Side chain substitutions in a minibinder against a bacterial CIA30 domain protein

A tryptophan, with its broad indole ring, marks the binding site on the target, a bacterial NADH:ubiquinone oxidoreductase intermediate-associated protein 30 (CIA30) domain-containing protein. The binder was a helical miniprotein of 73 residues. All structures and binding outcomes described here were computed, not measured.

Target sequence: MNKLNILFVLISIFMNGQSIDIINPENGVGVKNWSIINDDVMGGVSSSSISINNENNIVFSGFLSLKYNGGFASSRLNYSEKTLLGVKSFKIKFRGDGNTYKLRLRQNNRRASYSYNFKSLRGRWIEKTILINDFKPTWRGNTYINYPELQIEKINTIGLQISDKQEGEFKLELKYLKALY

Starting binder: QEEPGDAPFEDAYIELAYLVNGAEQTGDARAGARQLRETFEADYEDRVRGITERQRRRLDRAYERQLRRIERQ

A model of the two together, with the target as the first chain:
């Protein structure tokens, strides 16, 4: 096998088996530049934060209040890397409190936002593969003539959200979020 | 008159929260306010489709409050 064939095989193996970290505190990826976006825009009083714990997990936690027509808390990570072209799925590893959470994908300054609901089981680590086609538009029940299709290569923010009429303290730990080709 | 579930209204105000966050990230009050106005007004008809008139007015008031707040930064 000549040098060119060896290089091509190595490149193919590297590309075909590869995932990239979107969030992985163990590798220092996705640990900074989180923004908190809660229901205060509507006059709500829910609170949330992003932190890293001693196990190198992202911790999304806070308090949900339904007062003043509130009831959502979220955080977003601006993803400046533009290497999502060809991504087929995400792999997420999480431990929650029994609540259902949303993984959100968005282009900044665009209407289109896509989410995937995932249910946690109190105190249990769950690993789940989410296909790109499993994401749904955030506007359920609406029909739009020109609703944008999800273009994974254009996504530049990724978010965690809780907004399923829960009240009280919430906590979700995220070990990693990886994109798979 | 429709009786939609909360989901279309929740989606609309969550979208507003994200537009506000994006406007704040410009780091400039005038640029942020211009961006919020442009992005909120873009696709407005689609944004309010499926919500009640009362919900629409609440969304608009929240938008106006946020726009004024950003303009004062």
């Amino acid at each position: 096998m000549n040098k060119l064939n060896i290089l091509f095989v190595l490149i193919s193996i590297f590309m075909n088996g590869q995932s990239i970290d979107i969030i992985n505190p163990e590798n220092g990826v996705g640990v900074k530049n989180w923004s908190i976006i809660n229901d205060d825009v509507m006059g709500g009083v829910s609170s949330s934060s992003i932190s890293i714990n001693n196990e190198n997990n992202i911790v999304f936690s806070g308090f949900l209040s339904l007062k003043y027509n509130g009831g959502f808390a979220s955080s977003r990570l601006n993803y400046s890397e533009k290497t999502l072209l060809g991504v087929k799925s995400f792999k997420i590893k999480f431990r929650g409190d029994g609540n259902t959470y949303k993984l959100r994908l968005r282009q900044n300054n665009r209407r289109a936002s896509y989410s995937y609901n995932f249910k946690s089981l109190r105190g249990r680590w769950i690993e789940k593969t989410i296909l790109i086609n499993d994401f749904k538009p955030t506007w359920r029940g609406n029909t739009y003539i020109n609703y944008p299709e999800l273009q994974i290569e254009k996504i530049n923010t990724i978010g965690l959200q809780i907004s399923d009429k829960q009240e009280g303290e919430f906590k979700l730990e995220l070990k990693y979020l990886k994109a798979l080709y | 008159q429709e009786e939609p579930g909360d989901a279309p209204f929740e989606d609309a105000y969550i979208e507003l929260a994200y537009l506000v966050n994006g406007a704040e990230q410009t780091g400039d009050a005038r640029a942020g306010a211009r961006q919020l106005r442009e992005t909120f007004e873009a696709d407005y008809e689609d944004r309010v489709r499926g919500i009640t008139e009362r919900q629409r007015r609440r969304l608009d008031r929240a938008y106006e409050r946020q726009l004024r707040r950003i303009e004062r930064q």

That tryptophan, target W139, shared the site with nonpolar residues (I37, V41, M42 and F72) and several arginines (R76, R104, R106 and R111). The binder laid helix 1 across this surface, with further contacts from helices 3 and 4 and nearby loops. Each mutant was made from the best design so far and compared with it.

Mutant 1. D43T replaced a binder loop aspartate that formed a salt bridge with target R111. The predicted outcome was essentially no change in affinity, and the starting design was kept. T43 still lay against the arginine, although the salt bridges to it from binder positions 43 and 46 both disappeared. These ion pairs probably contributed little.

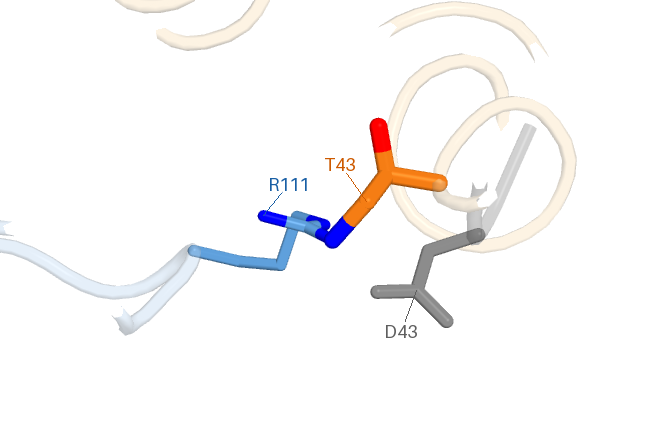
D43T beside target R111, with the old binder laid onto the new pose, the old side chain gray, the new one orange and the target residue blue. Here and below, any dashes link polar atoms that lie close in one sampled model; the text counts only contacts that most of the models share.

Mutant 2. D46M+R58N changed a helix 3 aspartate that contacted target R111 and Y144, and a helix 4 arginine hydrogen-bonded to target N69. Following these substitutions, the modelled complex showed about the same binding, and neither was retained. M46 only grazed target R111 and W139, while N58 had no lasting partner, suggesting that the original contacts were dispensable.

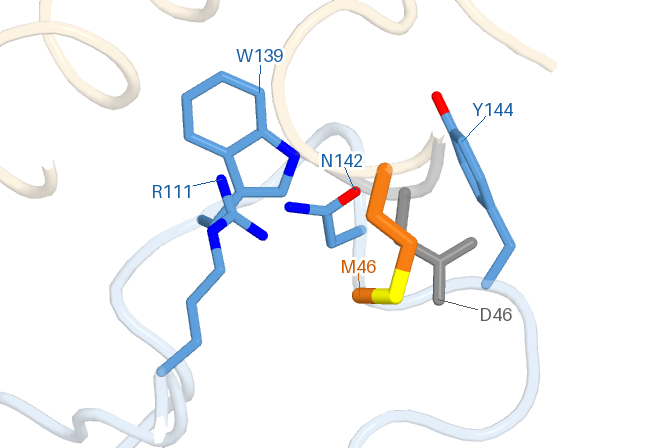
D46M with target R111, W139, N142 and Y144.

Mutant 3. Y13E replaced a helix 1 tyrosine that rested on target M42 and F72. There was reason to expect stronger binding, and this mutant became the best design so far. E13 kept the contact with M42, which binder L59 now also reached, although a few contacts elsewhere were lost. A smaller, more polar side chain may have let the binder settle around the methionine.

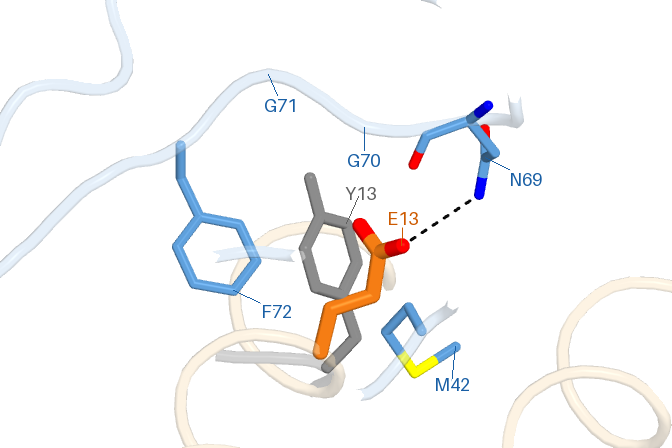
Y13E with target M42, N69 and F72.

Mutant 4. Y18F removed the hydroxyl from a helix 1 tyrosine lying against target I37, R76, R104 and R106. Binding was expected to decrease relative to the best design so far, so tyrosine stayed. F18 retained only I37 and R106, and binder A17 lost contact with target F72. The hydroxyl probably suited the polar surroundings of the arginines better than a bare ring edge.

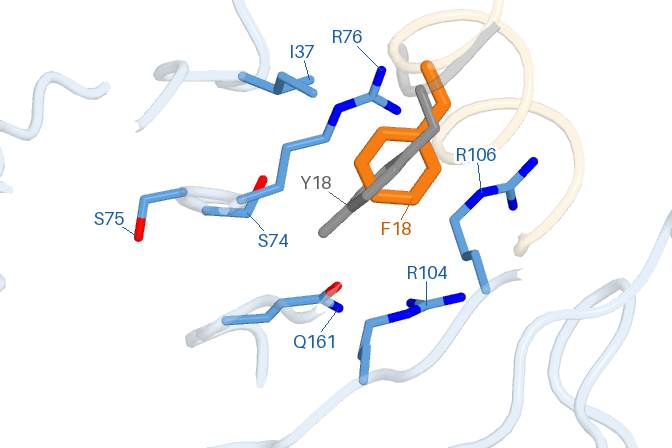
Y18F among target I37, S74, R76, R104 and R106.

Mutant 5. V20F enlarged a helix 1 valine that only brushed target V41. The substitution greatly weakened predicted binding and was dropped. The binder could not be placed reliably, so no new contacts could be assigned. A plausible inference is that the space beside the target was too narrow for a phenyl ring.

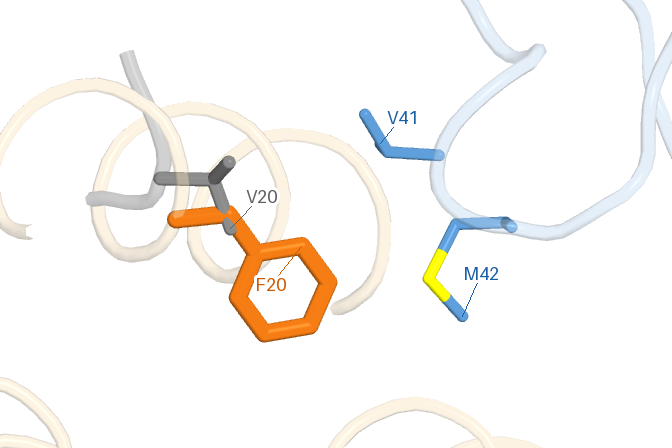
V20F near target V41 and M42.

Mutant 6. D11L replaced a helix 1 aspartate that formed a salt bridge with target R104, hydrogen-bonded to T138 and leaned on W139. Judged against the best design so far, it conferred much poorer predicted binding and was rejected. No dependable bound arrangement emerged. Leucine is branched like aspartate but can supply neither polar interaction, which probably accounted for the loss.

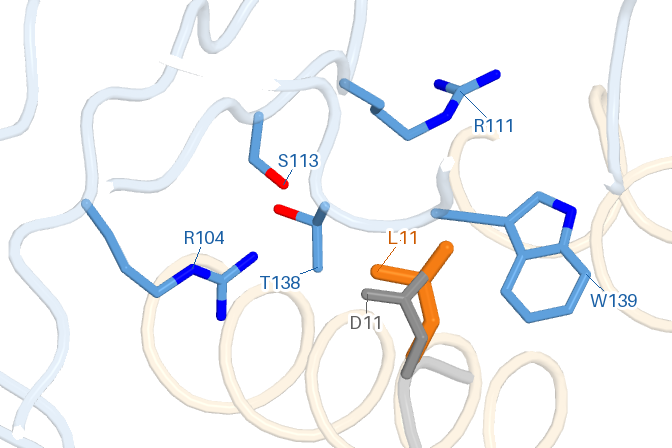
D11L with target R104, T138 and W139.

Mutant 7. E10D+E15I altered two helix 1 glutamates: E10 scarcely reached target S163, whereas E15 formed salt bridges with target R104 and R106. The predicted outcome was a large loss of affinity, and the pair was discarded. The binder's placement became uncertain. Removing a negative charge beside the arginines was the likelier cause, but neither substitution was tested alone.

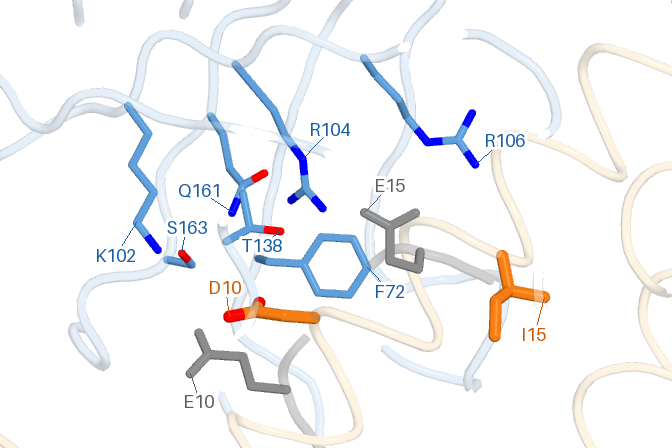
E10D+E15I laid onto the earlier design's pose, with target F72, R104, R106 and S163.

Mutant 8. D11Q put a neutral amide in place of the aspartate that engaged target R104, T138 and W139. Following this substitution, the modelled complex showed impaired binding, and D11 stayed. Q11 touched T138 and W139 but made neither the salt bridge nor the hydrogen bond. Since glutamine fared less badly than leucine, polarity seemed to help here, with the short carboxylate suiting the site best.

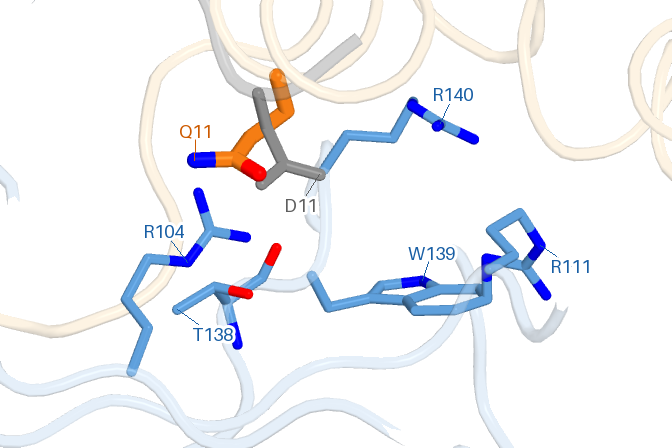
D11Q with target R104, T138, W139 and R140.

Mutant 9. E13L+Y18M replaced the glutamate on target M42 and the tyrosine among target I37, R76, R104 and R106. There was reason to expect weaker binding, and the mutant was set aside. The binder shifted: L13 met target V41, M42 and F72, M18 hardly reached target I37, and binder N21 lost its hold on target I37 and R76. Losing the aromatic ring may have outweighed the added nonpolar contacts, although leucine could also have contributed to the decline.

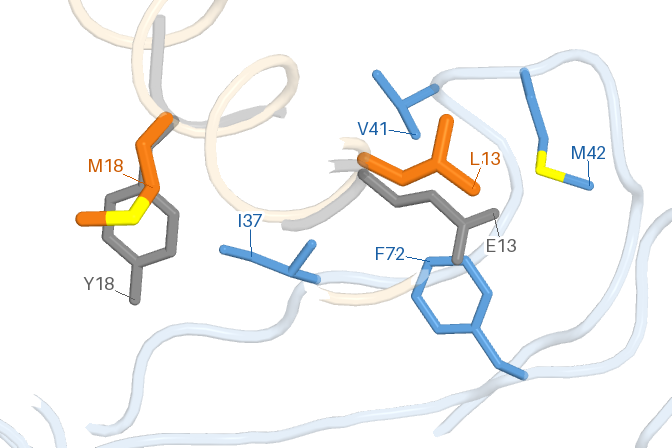
E13L+Y18M with target I37, V41, M42 and F72, the old binder laid onto the new pose.

Mutant 10. P8A replaced a proline early in helix 1 that rested against target W139. Binding was expected to stay about level with the best design so far, which was left unchanged. A8 made no persistent target contact, so the proline's contact with the tryptophan appeared to be worth little.

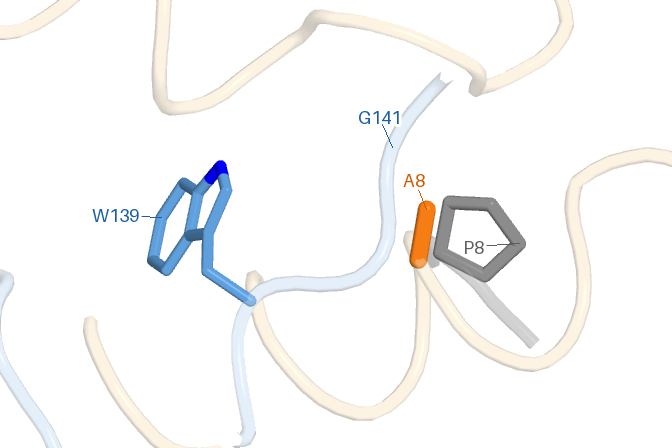
P8A near target W139 and G141.

Mutant 11. A17K introduced lysine where a helix 1 alanine sat against target V41 and F72. This sharply weakened predicted binding and was not pursued. The complex had no well-defined geometry. A long, charged side chain probably could not fit a nonpolar space suited to a methyl group.

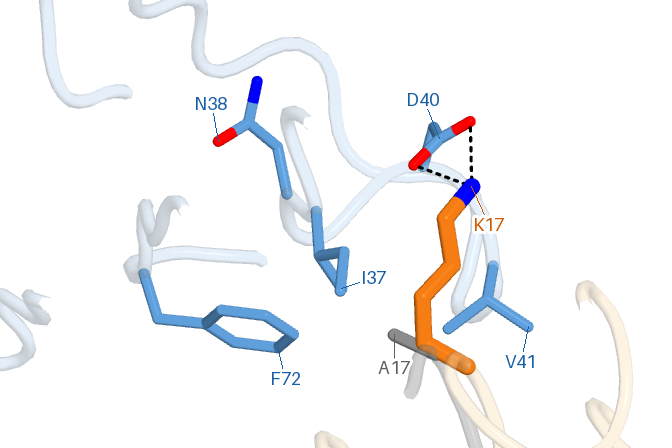
A17K with target I37, D40, V41 and F72.

Mutant 12. E15Q+D43E neutralized the glutamate paired with target R104 and R106 and lengthened the loop aspartate touching target R111. Against the best design so far, the pair conferred greatly diminished predicted binding and was rejected. No trustworthy placement was found. Position 43 had tolerated threonine, and both mutants lacking an acid at position 15 had fared poorly, which pointed to that charge without isolating it.

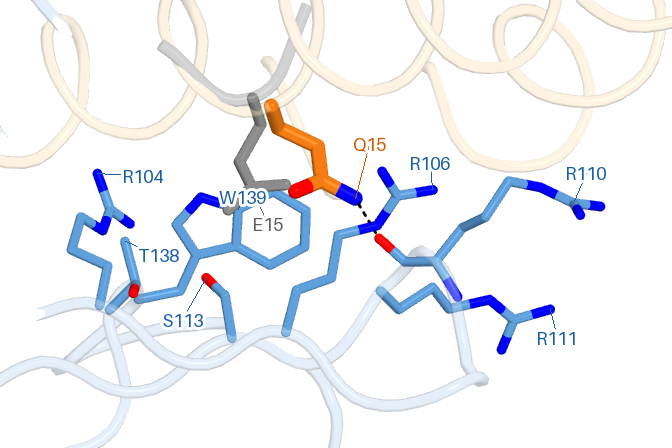
E15Q with target R104, R106, R110 and R111.

Mutant 13. I14Q+Q66L changed a helix 1 isoleucine lying on target F72 and Q161, and a helix 4 glutamine next to target V41. The prediction was a large loss of affinity, and neither substitution was kept. The model was too uncertain to reveal new contacts. An amide may have been a poor partner for the phenylalanine ring, but the effect of Q66L could not be separated.

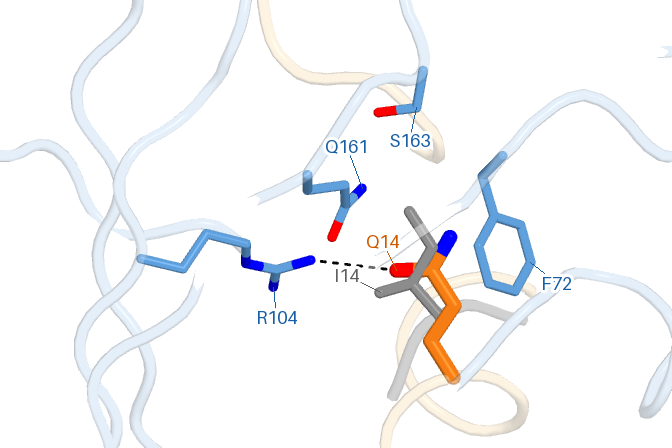
I14Q with target F72, R104, Q161 and S163.

Mutant 14. E13D shortened the binder's acidic side chain on target M42 by one methylene group. Following this substitution, the modelled complex showed improved binding, making it the best design so far. D13 still touched M42, although binder L59 no longer did. Binder P8 gained contact with target K165, and binder F9 with target G70 and G71. The shorter side chain may have let the start of helix 1 approach these loops.

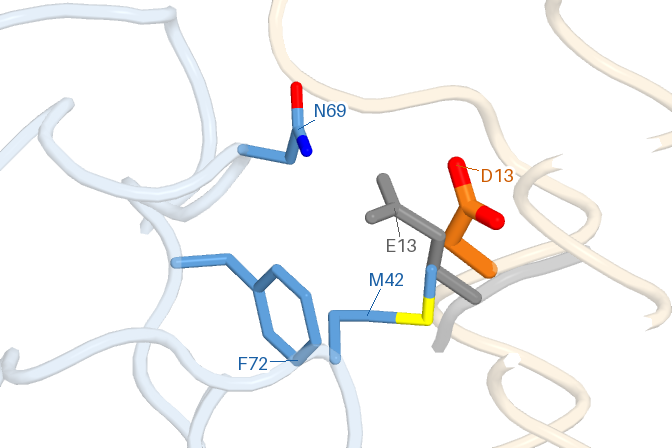
E13D with target M42, N69 and F72.

Mutant 15. F9L+D46E replaced a helix 1 phenylalanine spanning target G70, G71, F72, S163 and K165, and the aspartate that paired with target R111 and touched Y144. Binding was expected to decrease, so both original residues stayed. L9 gained target N69 but lost S163 and K165, while E46 kept target Y144 without the salt bridge. Because earlier mutants had lost that bridge harmlessly, the missing ring was the more plausible cause.

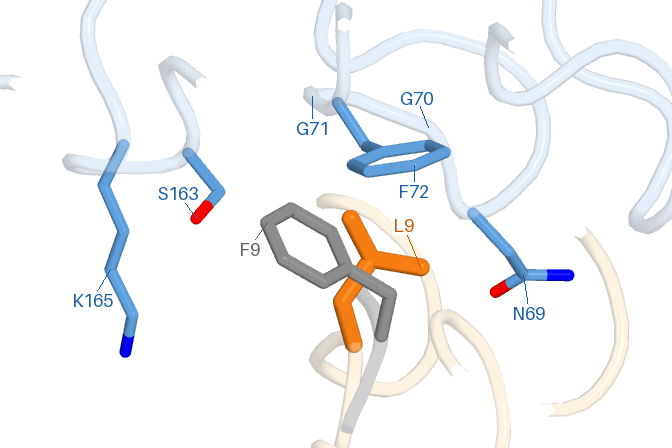
F9L with target N69, G70, G71, F72, S163 and K165.

Mutant 16. A17W+Q66W substituted tryptophan for both the alanine against target V41 and F72 and the glutamine hydrogen-bonded to the backbone of target V41. Together they severely weakened predicted binding and were discarded. The binder found no reliable position. Crowding around V41 was a reasonable explanation, consistent with A17K, though either indole could have been responsible.

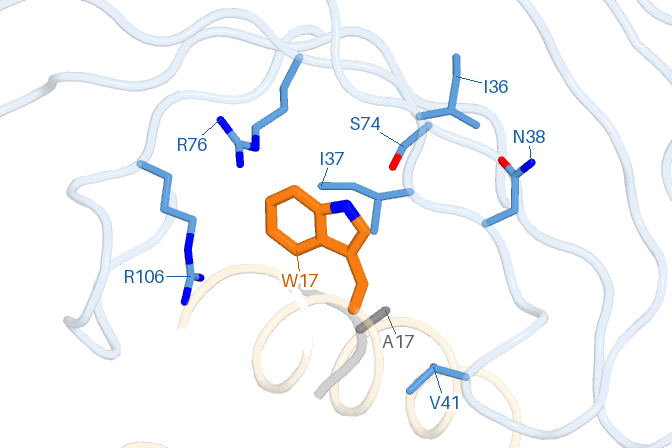
A17W laid onto the earlier design's pose, with target I37, V41, S74 and R76.

Mutant 17. D13S+G22D changed the aspartate on target M42 and a helix 1 glycine with no regular target contact. There was reason to expect stronger binding, and both substitutions were carried forward. S13 remained on M42, joined by binder F9, which left the target's loop glycines. D22 formed salt bridges with target R76 and R106, touched N108 and N109, and hydrogen-bonded to the N109 backbone. Binder D11 also gained a hydrogen bond to the backbone of target R140. Placing an acid beside the arginines probably helped, but the serine's share remained unknown.

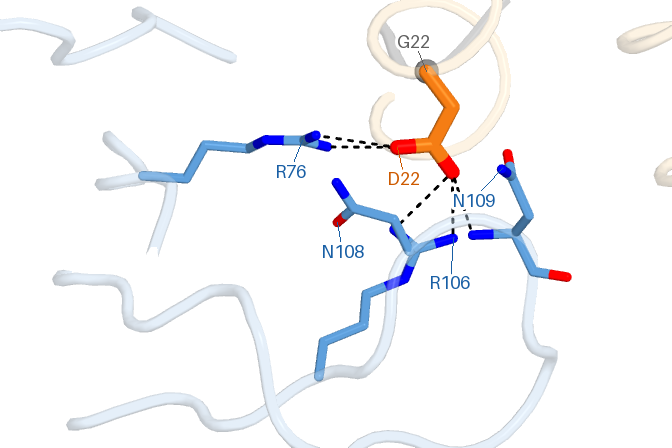
G22D with target R76, R106, N108 and N109.

Mutant 18. D6S+E15D removed a helix 1 acid paired with target K165 and shortened the one paired with target R104 and R106. Judged against the best design so far, it conferred no appreciable change in predicted binding and was not adopted. S6 had no stable partner, and D15 only skimmed target R104, R106 and R110. Negative charge near these arginines may therefore have mattered more than the exact salt bridges.

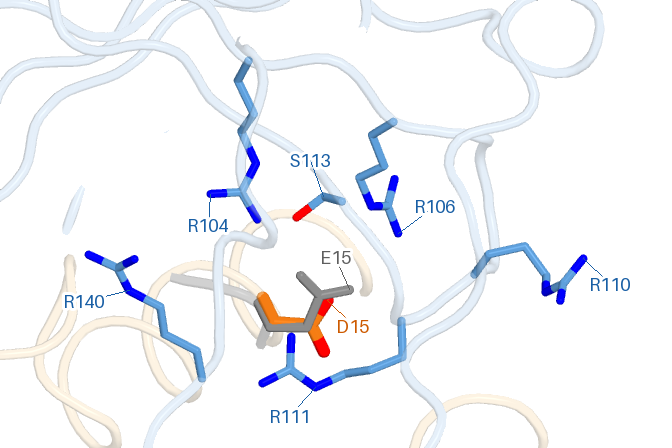
E15D with target R104, R106, R110 and R140.

The best design overall was mutant 17, which differed from the start by Y13S+G22D. It was predicted to bind far better than the starting design, and its interface was modelled with confidence.

Final binder: QEEPGDAPFEDASIELAYLVNDAEQTGDARAGARQLRETFEADYEDRVRGITERQRRRLDRAYERQLRRIERQ

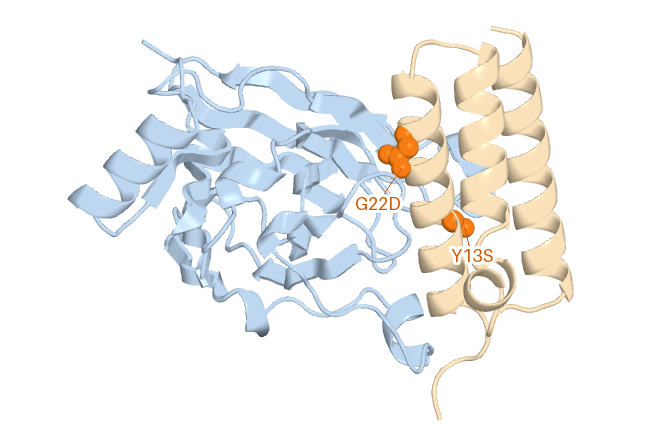
The whole final complex, with the target pale blue, the binder pale orange and the side chains introduced by Y13S+G22D as orange spheres.

The predictions favored a binder whose first helix met the target's arginines with acids. Aspartate was preferred at binder position 11, beside target W139. Position 15 appeared to need a negative charge near target R104 and R106, from either glutamate or aspartate. D22, tested only together with S13, extended this acidic face to target R76. Between these acids, binder Y18 was favored with both its ring and its hydroxyl.

At the nonpolar patch of target V41, M42 and F72, the predictions favored a close fit: a small polar residue at binder position 13, alanine at 17 and the compact valine at 20. Binder F9 and I14 also seemed worth preserving, on the evidence of double mutants. Positions 6, 8, 43, 46 and 58 each tolerated a substitution. The changes to avoid, by these predictions, were neutralizing position 11 or 15, replacing Y18, and putting large side chains at 17 or 20.